# Designing a minibinder against xanthine dehydrogenase

The target is xanthine dehydrogenase from Methylosinus, possibly a single domain of it.

Target sequence: MNKELCVLVCGVGERASAVARRLIGEGYATVLHQERPPRSLRRRMCYADAWFDGVAALGGVEARRADRPTEFLCGMQTRQFLPLLLRPFDEVVERWPWDVIVSAPDHDERPPRALADLAELTIGVGSGFVAGSDCDLVVATDGLDPGAVLRAGDAPPNPRGADRLALDYWDVIAAREGTFAARKTIGDRIDAEEILGFLGEEPVRAPVAGRLSGLARPEQTALPGAPIAEIATSDRAPVAGVANRNKLIARGVSFAVEMEAGGWTPVSIGSR

Starting binder sequence: DDDAYLAFLQLYLERLSRRVRRRIKHNSKRKKKYDKFAEKVLKKVRKLIEKTGRPLTPEGFLFIWAEVLFDDDDDD

Predicted structure:
């Protein structure tokens, strides 16, 4: 069922991608926004590759970079794909009458700007937002209740029961500045000490065995201490698709939108 | 020009939602930016009507709106 609300989702990482994918699947006219090149490593678990390559798929739903008005409108009107806008945030927000804005940065992304009053409903995803100050509502990402909807004055959820899947991944860290030239693909099985690629002329070896879950894009220079790859070390750790925790977060956002925006009806255009 | 054009303008204002419009009303800097955006849209609408001699459809209005979103011309 097509819904008449238009939603801007800021980010192309795992959280934002899960949110946008769920909302378009529920019939909302949903658009992704990412102004700066994303640094996401888990590129089979989000839409970040669309920023660079113009298209990416997640669970059978595509995001497509919209460089022209027709591409943007096609996605909005058909709900067959998520248009991705790369334009400055201030322009996007000022030049289109969004009903809902959701900002869903991943852990290591810079916090978005204050969202208050930029749309009828503004939602911040994660602990970087204060409900009633930065935005109308916050959707929790941490603790036992990912997806919990917080209003101004609500206590943050109990941090116990943190994401245990985080312990099933191992970061591969750049020892030096350079561009990482990967010799493997996300999803590959990796033995300990296997060469993952090269940072300049220096081989980068897997510290542990597992499945390759993340790789840095070659367009981005790694700094010393920055993660350039990630290895899933258990069979239960996903390397593709939407992680279960992010499905719960996306459900929380969907609930917040339904709860607060219900009853909006577009004015019919046309003669009677 | 005619009733169809006025209906598009009303839809534009209503798409800004009542709550957002109230918030914009109380922030004079943001209202000024929206007024400037609206003027750009109306300027393009007028040019197209002059060129074609016909009023816009809702689809045509949305296309012009999207064009202003993608406008690289910063003539502020």
């Amino acid at each position: 069922m097509n819904k008449e609300l238009c939603v801007l989702v800021c980010g192309v990482g795992e959280r934002a991608s899960a949110v946008a994918r769920r909302l378009i699947g529920e019939g909302y006219a949903t658009v992704l926004h990412q102004e700066r090149p994303p640094r996401s490593l888990r590129r089979r678990m989000c839409y970040a590759d669309a920023w660079f390559d113009g298209v990416a798929a997640l669970g059978g739903v595509e995001a497509r970079r919209a460089d022209r008005p027709t591409e943007f409108l096609c996605g909005m009107q058909t709900r067959q794909f998520l248009p991705l806008l790369l334009r400055p945030f201030d322009e996007v927000v000022e030049r289109w009458p969004w009903d809902v804005i959701v900002s869903a940065p991943d852990h290591d992304e810079r916090p978005p700007r204050a969202l208050a009053d930029l749309a009828e409903l503004t939602i911040g995803v994660g602990s970087g937002f204060v409900a009633g100050s930065d935005c109308d509502l916050v959707v929790a990402t941490d603790g036992l209740d990912p997806g919990a909807v917080l209003r101004a004055g609500d206590a943050p959820p109990n941090p116990r029961g943190a994401d245990r899947l985080a312990l099933d991944y191992w970061d591969v860290i750049a020892a030096r500045e350079g561009t990482f030239a990967a010799r493997k693909t996300i999803g590959d099985r990796i033995d300990a000490e296997e060469i993952l690629g090269f940072l300049g002329e220096e081989p980068v070896r897997a510290p542990v065995a597992g499945r390759l879950s993340g790789l840095a894009r070659p367009e981005q220079t790694a700094l010393p201490g920055a993660p350039i790859a990630e290895i899933a070390t258990s069979d239960r750790a996903p390397v593709a698709g939407v992680a279960n925790r992010n499905k719960l977060i996306a459900r929380g956002v969907s609930f917040a939108v339904e709860m607060e925006a219900g009853g909006w009806t577009p004015v019919s255009i046309g003669s009677r | 020009d005619d009733d169809a054009y006025l209906a598009f303008l009303q839809l534009y204002l209503e798409r800004l939602s009542r709550r957002v419009r109230r918030r914009i009303k109380h922030n004079s800097k943001r209202k000024k930016k929206y007024d400037k955006f609206a003027e750009k849209v109306l300027k393009k609408v007028r040019k197209l009507i002059e060129k074609t001699g016909r009023p816009l459809t809702p689809e045509g209005f949305l296309f012009i709106w999207a064009e202003v979103l993608f406008d690289d011309d910063d003539d502020d």

All structures and binding effects here are computed predictions, not experimental findings.

## Candidate 1

Arg23His in helix 1 and Phe70Trp in helix 3 are predicted to weaken binding, and no reliable pose emerges. In the starting design, Arg23 rests against target Asp117 and hydrogen-bonds to the backbone of target Ala119. Binder Phe70 nestles among the target's Ala66 to Pro69, Phe72, Leu85 and Arg87. Histidine may be too short or tryptophan too bulky, but without a pose neither idea can be checked.

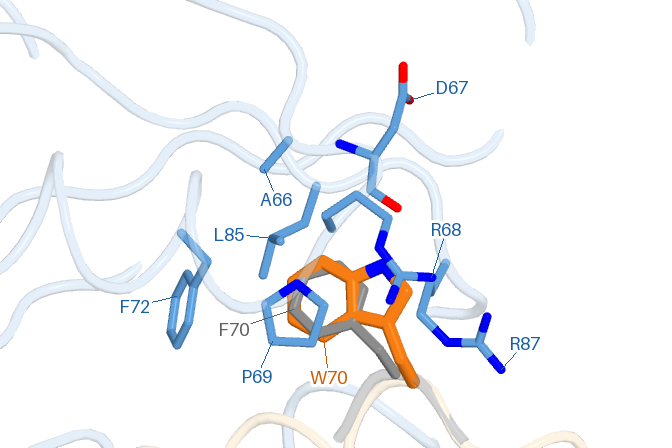
Phe70Trp near target Pro69, Phe72 and Arg87, with the old side chain in gray, the new one in orange and target residues in blue. The close-ups each come from a single predicted structure, whose polar contacts are dashed; some don't hold up in repeat predictions, and the text doesn't count them.

## Candidate 2

Tyr12Trp in helix 1, Arg30Lys in helix 2 and Asp71Glu in the tail loop are predicted to improve binding greatly. Tyr12 has no stable contact, whereas tryptophan's larger ring covers the target's nonpolar Trp96, Pro97 and Val267. Lys30 forms salt bridges with target Asp90 and Glu94, where arginine only grazes the surface. Glu71 keeps a backbone hydrogen bond to target Arg87 but loses one to Arg95. The binder also shifts, so credit cannot be divided. All three substitutions are carried forward.

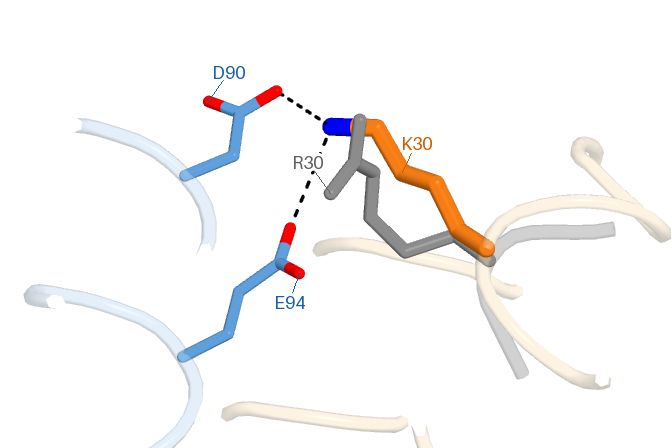
Arg30Lys with target Asp90 and Glu94, the old binder superimposed on the new pose.

## Candidate 3

With Arg19Gln and Arg23Tyr in helix 1 and Lys33Arg in helix 2, the binder is predicted to bind worse than the best design so far. Gln19 gives up arginine's hydrogen bonds to the target backbone, though it gains one to target Asp99. Tyr23 still lies against the target but cannot form salt bridges with its Asp90 and Glu94. Arg33 picks up target Glu94, which may not offset the charge lost beside this acidic patch.

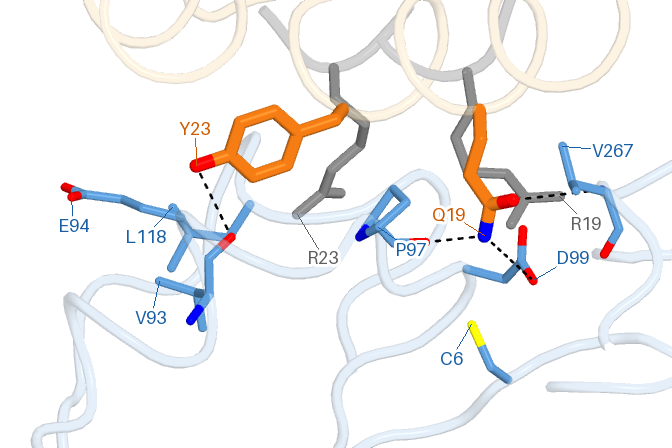
Arg19Gln and Arg23Tyr near target Glu94, Pro97, Asp99 and Leu118, the old binder overlaid on the new pose.

## Candidate 4

Phe37Tyr in helix 2, with Glu59Leu and Leu62Tyr in helix 3, is predicted to impair binding severely. Locally, each adds something: Tyr37 hydrogen-bonds to target Arg95, Leu59 touches target Gln77, and Tyr62 bonds to the backbone of target Ser268. However, the binder moves, and its Arg18 and Arg23 lose their salt bridges. Accommodating the larger side chains may disturb contacts elsewhere.

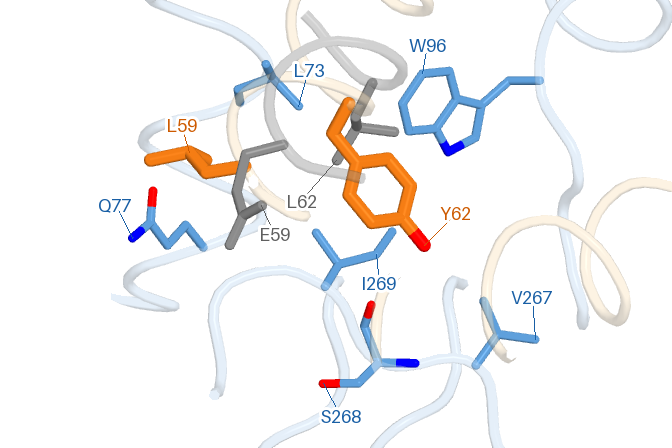
Leu62Tyr and Glu59Leu beside target Leu73, Gln77, Trp96 and Ser268.

## Candidate 5

Arg15Gln, Phe37Trp and Phe63Tyr, one in each helix, are predicted to weaken binding sharply. Arg15 pairs with target Asp99 and leans on target Val267, while neutral glutamine holds no lasting contact. Trp37 stays against target Arg95, and Tyr63 extends from target Leu73 to Pro69 and Thr70. The pose changes, and binder Trp12 leaves target Pro97. A weakened hold by helix 1 is a plausible cause.

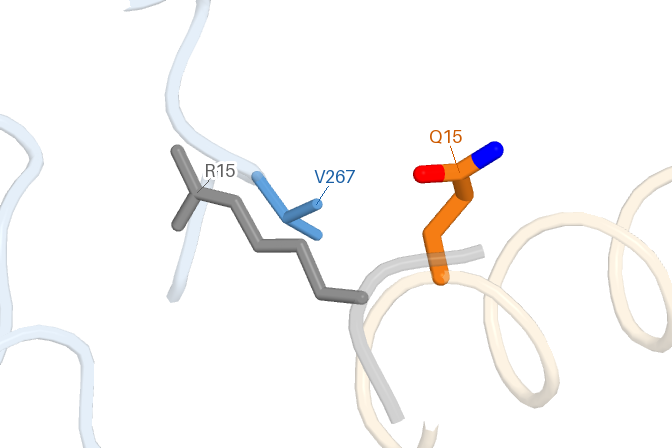
Arg15Gln near target Val267, with the old binder placed on the new pose.

## Candidate 6

A variant carrying Phe37Asp in helix 2, Glu59Tyr in helix 3 and Asp73His in the tail is predicted to bind much worse. Asp37 replaces ring packing on target Arg95 with a salt bridge. His73 trades a salt bridge to that arginine for a hydrogen bond and packing, removing a like charge near target Glu91. Tyr59 reaches the target's Leu73 and Gln77. These exchanges do not clearly explain so large a decline.

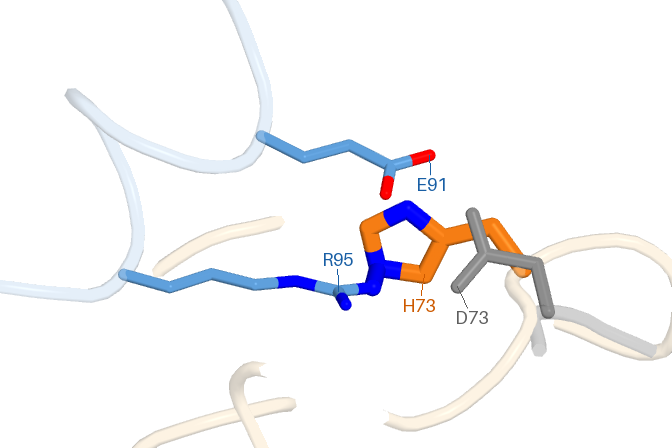
Asp73His alongside target Glu91 and Arg95.

## Candidate 7

Leu16Tyr and Arg19Gln, both in helix 1, are predicted to strengthen binding. Leu16 touches target Arg95; tyrosine instead packs against target Pro97 and hydrogen-bonds to the backbone of Glu94, a site suited to a ring with a polar tip. Gln19 retains contact with target Pro97 and the Trp98 backbone. Nearby, binder Arg22 pairs with target Glu120, while binder Arg23 loses its salt bridges. Arg19Gln also appears in candidate 3, so its effect may depend on its partners. Both substitutions are kept.

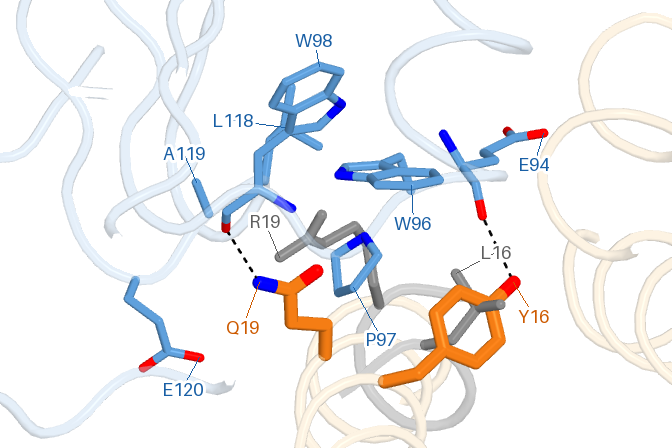
Arg19Gln and Leu16Tyr near target Glu94, Pro97 and Trp98.

## Candidate 8

Arg23Gln in helix 1 and Phe70Arg in helix 3 are predicted to impair binding heavily, with no trustworthy pose. Arg23 otherwise hydrogen-bonds to the backbone of target Val93 and Leu118, which glutamine may not reach. Arginine at binder position 70 would replace a well-packed ring with positive charge near target Arg68 and Arg87. Both explanations are tentative.

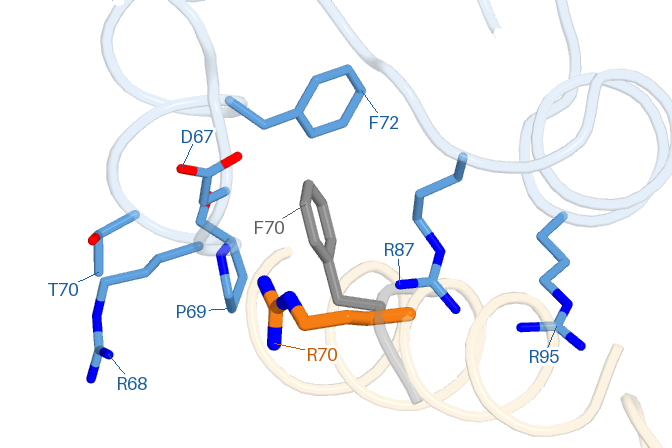
Phe70Arg near target Arg68, Phe72 and Arg87, the variant overlaid on the earlier design's pose.

## Candidate 9

The binder is predicted to bind far worse with Trp12Phe and Gln19Asp in helix 1 and Tyr34Arg in helix 2. Phe12 keeps none of tryptophan's nonpolar contacts, Asp19 lets go of target Pro97 and Trp98, and Arg34 only brushes target Glu94, where tyrosine packs. As the pose shifts, binder Phe8 and Leu11 leave target Val267. Helix 1 appears to lose its footing.

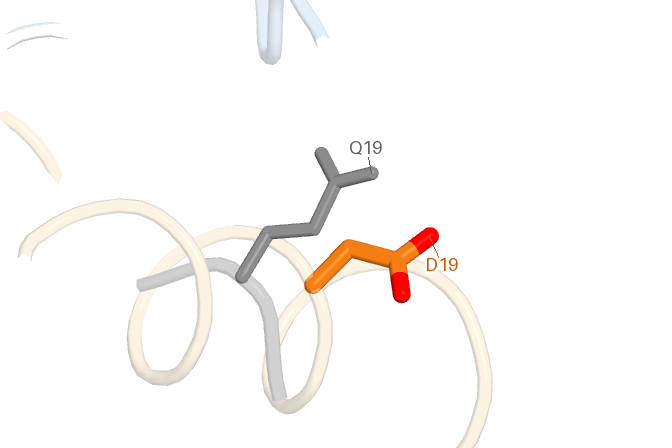
Gln19Asp, with the old binder superimposed on the new pose and no target residue near enough to draw.

## Candidate 10

Tyr34Leu in helix 2 and Phe70Tyr in helix 3 are predicted to weaken binding. Leu34 still rests on target Glu94. Binder Tyr70 keeps most of phenylalanine's neighbors and hydrogen-bonds to the backbone of target Ala66, but loses target Leu85. Binder Tyr16 also leaves target Pro97. The added hydrogen bond may not repay the lost nonpolar packing.

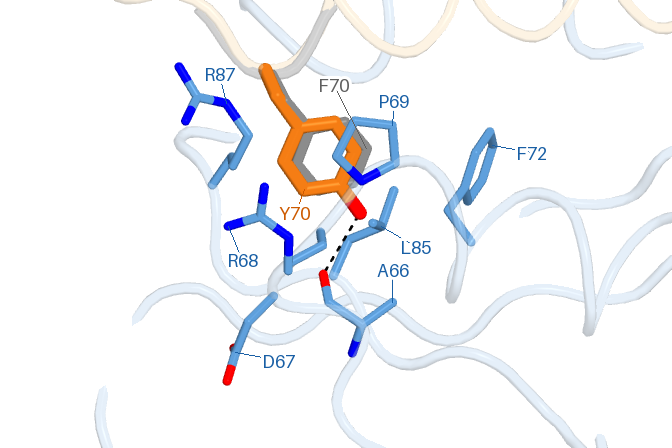
Phe70Tyr among target Ala66, Phe72, Leu85 and Arg87.

## Candidate 11

Arg15Tyr, Phe37Glu and Val68Thr, in helices 1, 2 and 3 respectively, are predicted to impair binding markedly. Tyr15 touches target Val267 but gives up the Asp99 salt bridge and Pro97 backbone bond. Glu37 pairs with target Arg95, yet sits close to the like-charged target Glu94. Thr68, like valine, hardly reaches the target. Less favorable charge pairing could contribute.

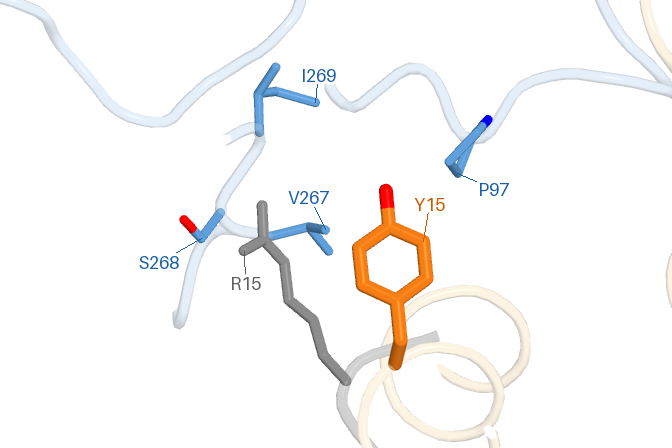
Arg15Tyr near target Pro97 and Val267, the old binder aligned to the new pose.

## Candidate 12

Combining Tyr16Arg, Tyr34Phe and Leu69Pro, again one per helix, is predicted to weaken binding drastically, leaving no dependable pose. The substitutions remove the ring on target Pro97, a hydroxyl from the ring on target Glu94, and a leucine touching target Phe72, Arg95 and Trp96. Binder Leu69 also makes backbone hydrogen bonds to target Arg87 and Arg95. Proline lacks an amide hydrogen and disrupts helices, so it might disturb these bonds.

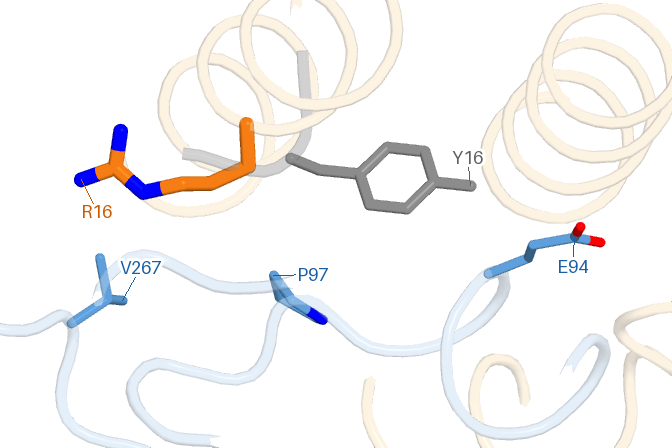
Tyr16Arg near target Glu94 and Pro97, the variant placed on the earlier design's pose.

## Candidate 13

With Arg18Gln in helix 1, Tyr34His in helix 2 and Leu62Trp in helix 3, the design is predicted to bind much worse. Gln18 loses the salt bridge to target Glu120, and His34 exchanges packing on target Glu94 for a bond to its backbone. Trp62 spreads from target Ile269 onto Leu73, Trp96, Pro97 and Val267. The binder shifts, and its Trp12 loses target Trp96 and Ile269, suggesting that the two tryptophans compete for one patch.

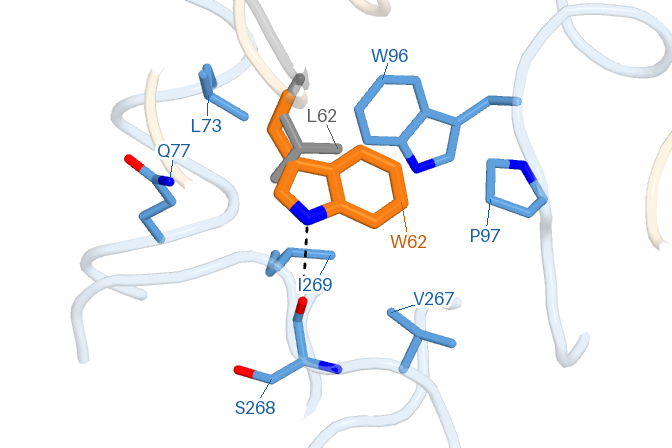
Leu62Trp beside target Trp96, Pro97, Val267 and Ile269.

## Candidate 14

Trp12Met, Lys30Tyr and Phe70Leu, spanning the three helices, are predicted to impair binding strongly. Met12 retains only target Pro97, and Tyr30 loses the salt bridge to target Glu94. Binder Leu70 keeps target Arg68 and Pro69 but no longer reaches Phe72, Leu85 or Arg87. The smaller side chains at 12 and 70 probably leave both sites underfilled.

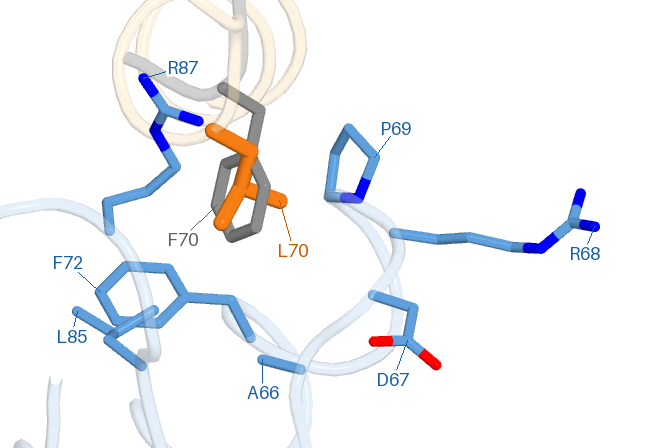
Phe70Leu with target Arg68, Pro69, Phe72 and Leu85.

## Candidate 15

Leu6Lys, Arg15Lys and Val20Lys, all in helix 1, are predicted to improve binding. Lys15 preserves arginine's contacts with target Pro97 and Asp99 and adds packing on Val267. Positions 6 and 20 make no stable target contact before or after. Their added positive charge might complement the target's acidic residues, but the contacts do not establish this. All three lysines are carried forward.

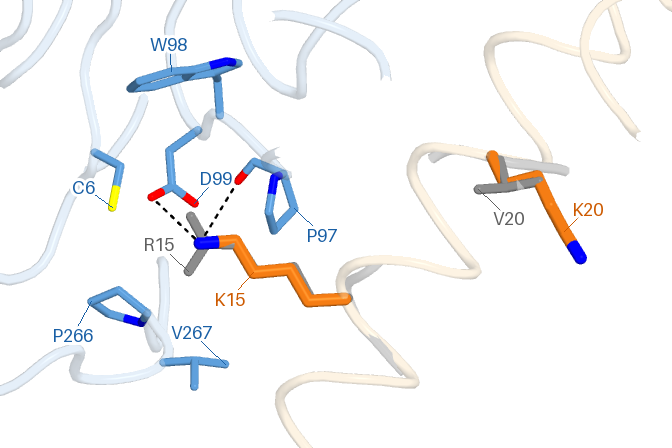
Arg15Lys and Val20Lys with target Pro97, Asp99 and Val267.

## Candidate 16

Lys33Arg in helix 2, Glu59Gln in helix 3 and Asp72Pro in the tail are predicted to leave binding about the same. Arg33 adds a salt bridge to target Glu94, and Gln59 gains a hydrogen bond to target Gln77, while Pro72 loses the salt bridge to target Arg87. These changes may cancel, or each may matter little. None is kept.

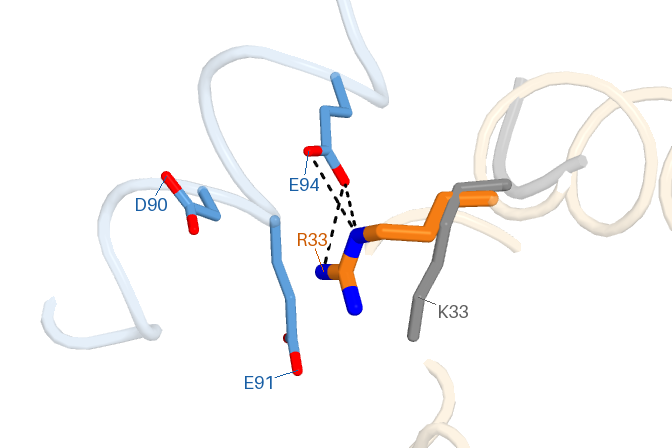
Lys33Arg near target Asp90, Glu91 and Glu94.

## Candidate 17

Lys33Arg and Asp72Pro, now with Phe63Glu in helix 3, are also predicted to make little difference to binding. The same salt bridges are exchanged. Glu63 loses target Thr70 but still touches target Leu73, suggesting that a ring is dispensable here. The best design so far stands.

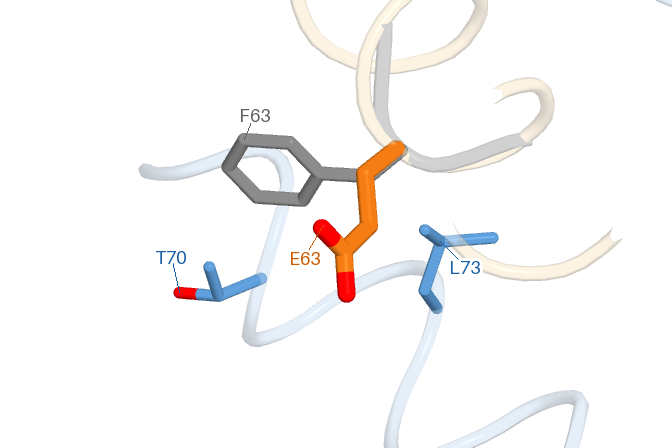
Phe63Glu beside target Thr70 and Leu73.

## What the target wants from a binder

Candidate 15 is the best overall and is predicted to bind far better than the starting design, with a confidently modelled interface. It carries Leu6Lys, Tyr12Trp, Arg15Lys, Leu16Tyr, Arg19Gln, Val20Lys, Arg30Lys and Asp71Glu.

Final sequence: DDDAYKAFLQLWLEKYSRQKRRRIKHNSKKKKKYDKFAEKVLKKVRKLIEKTGRPLTPEGFLFIWAEVLFEDDDDD

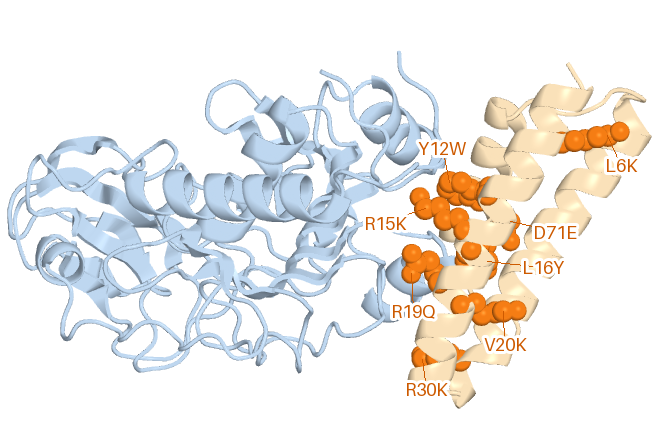
The final complex, with the target in pale blue, the binder in pale orange and substituted side chains as orange spheres.

Every candidate combines substitutions, so preferences at single positions are inferences. The predictions favor covering the target's Trp96, Pro97, Val267 and Ile269 with binder Trp12, supported by Phe8, Leu11, Tyr16 and Gln19. A second nonpolar anchor, binder Leu69 and Phe70, lies against target Phe72 and makes backbone bonds to Arg87, with binder Phe37 and Trp65 beside target Arg95.

Around these anchors, the predictions favor complementary charges: binder Lys15 for target Asp99, Arg22 for Glu120, Lys30 for Asp90 and Glu94, and an acidic tail for Arg87 and Arg95. They disfavor shrinking Trp12, removing the positive charge at 15, enlarging Leu62, placing proline at 69, or replacing Arg23, Tyr34, Phe37 or Phe70 with the residues tried. Extra local contacts seem to be worth little when they displace an existing anchor.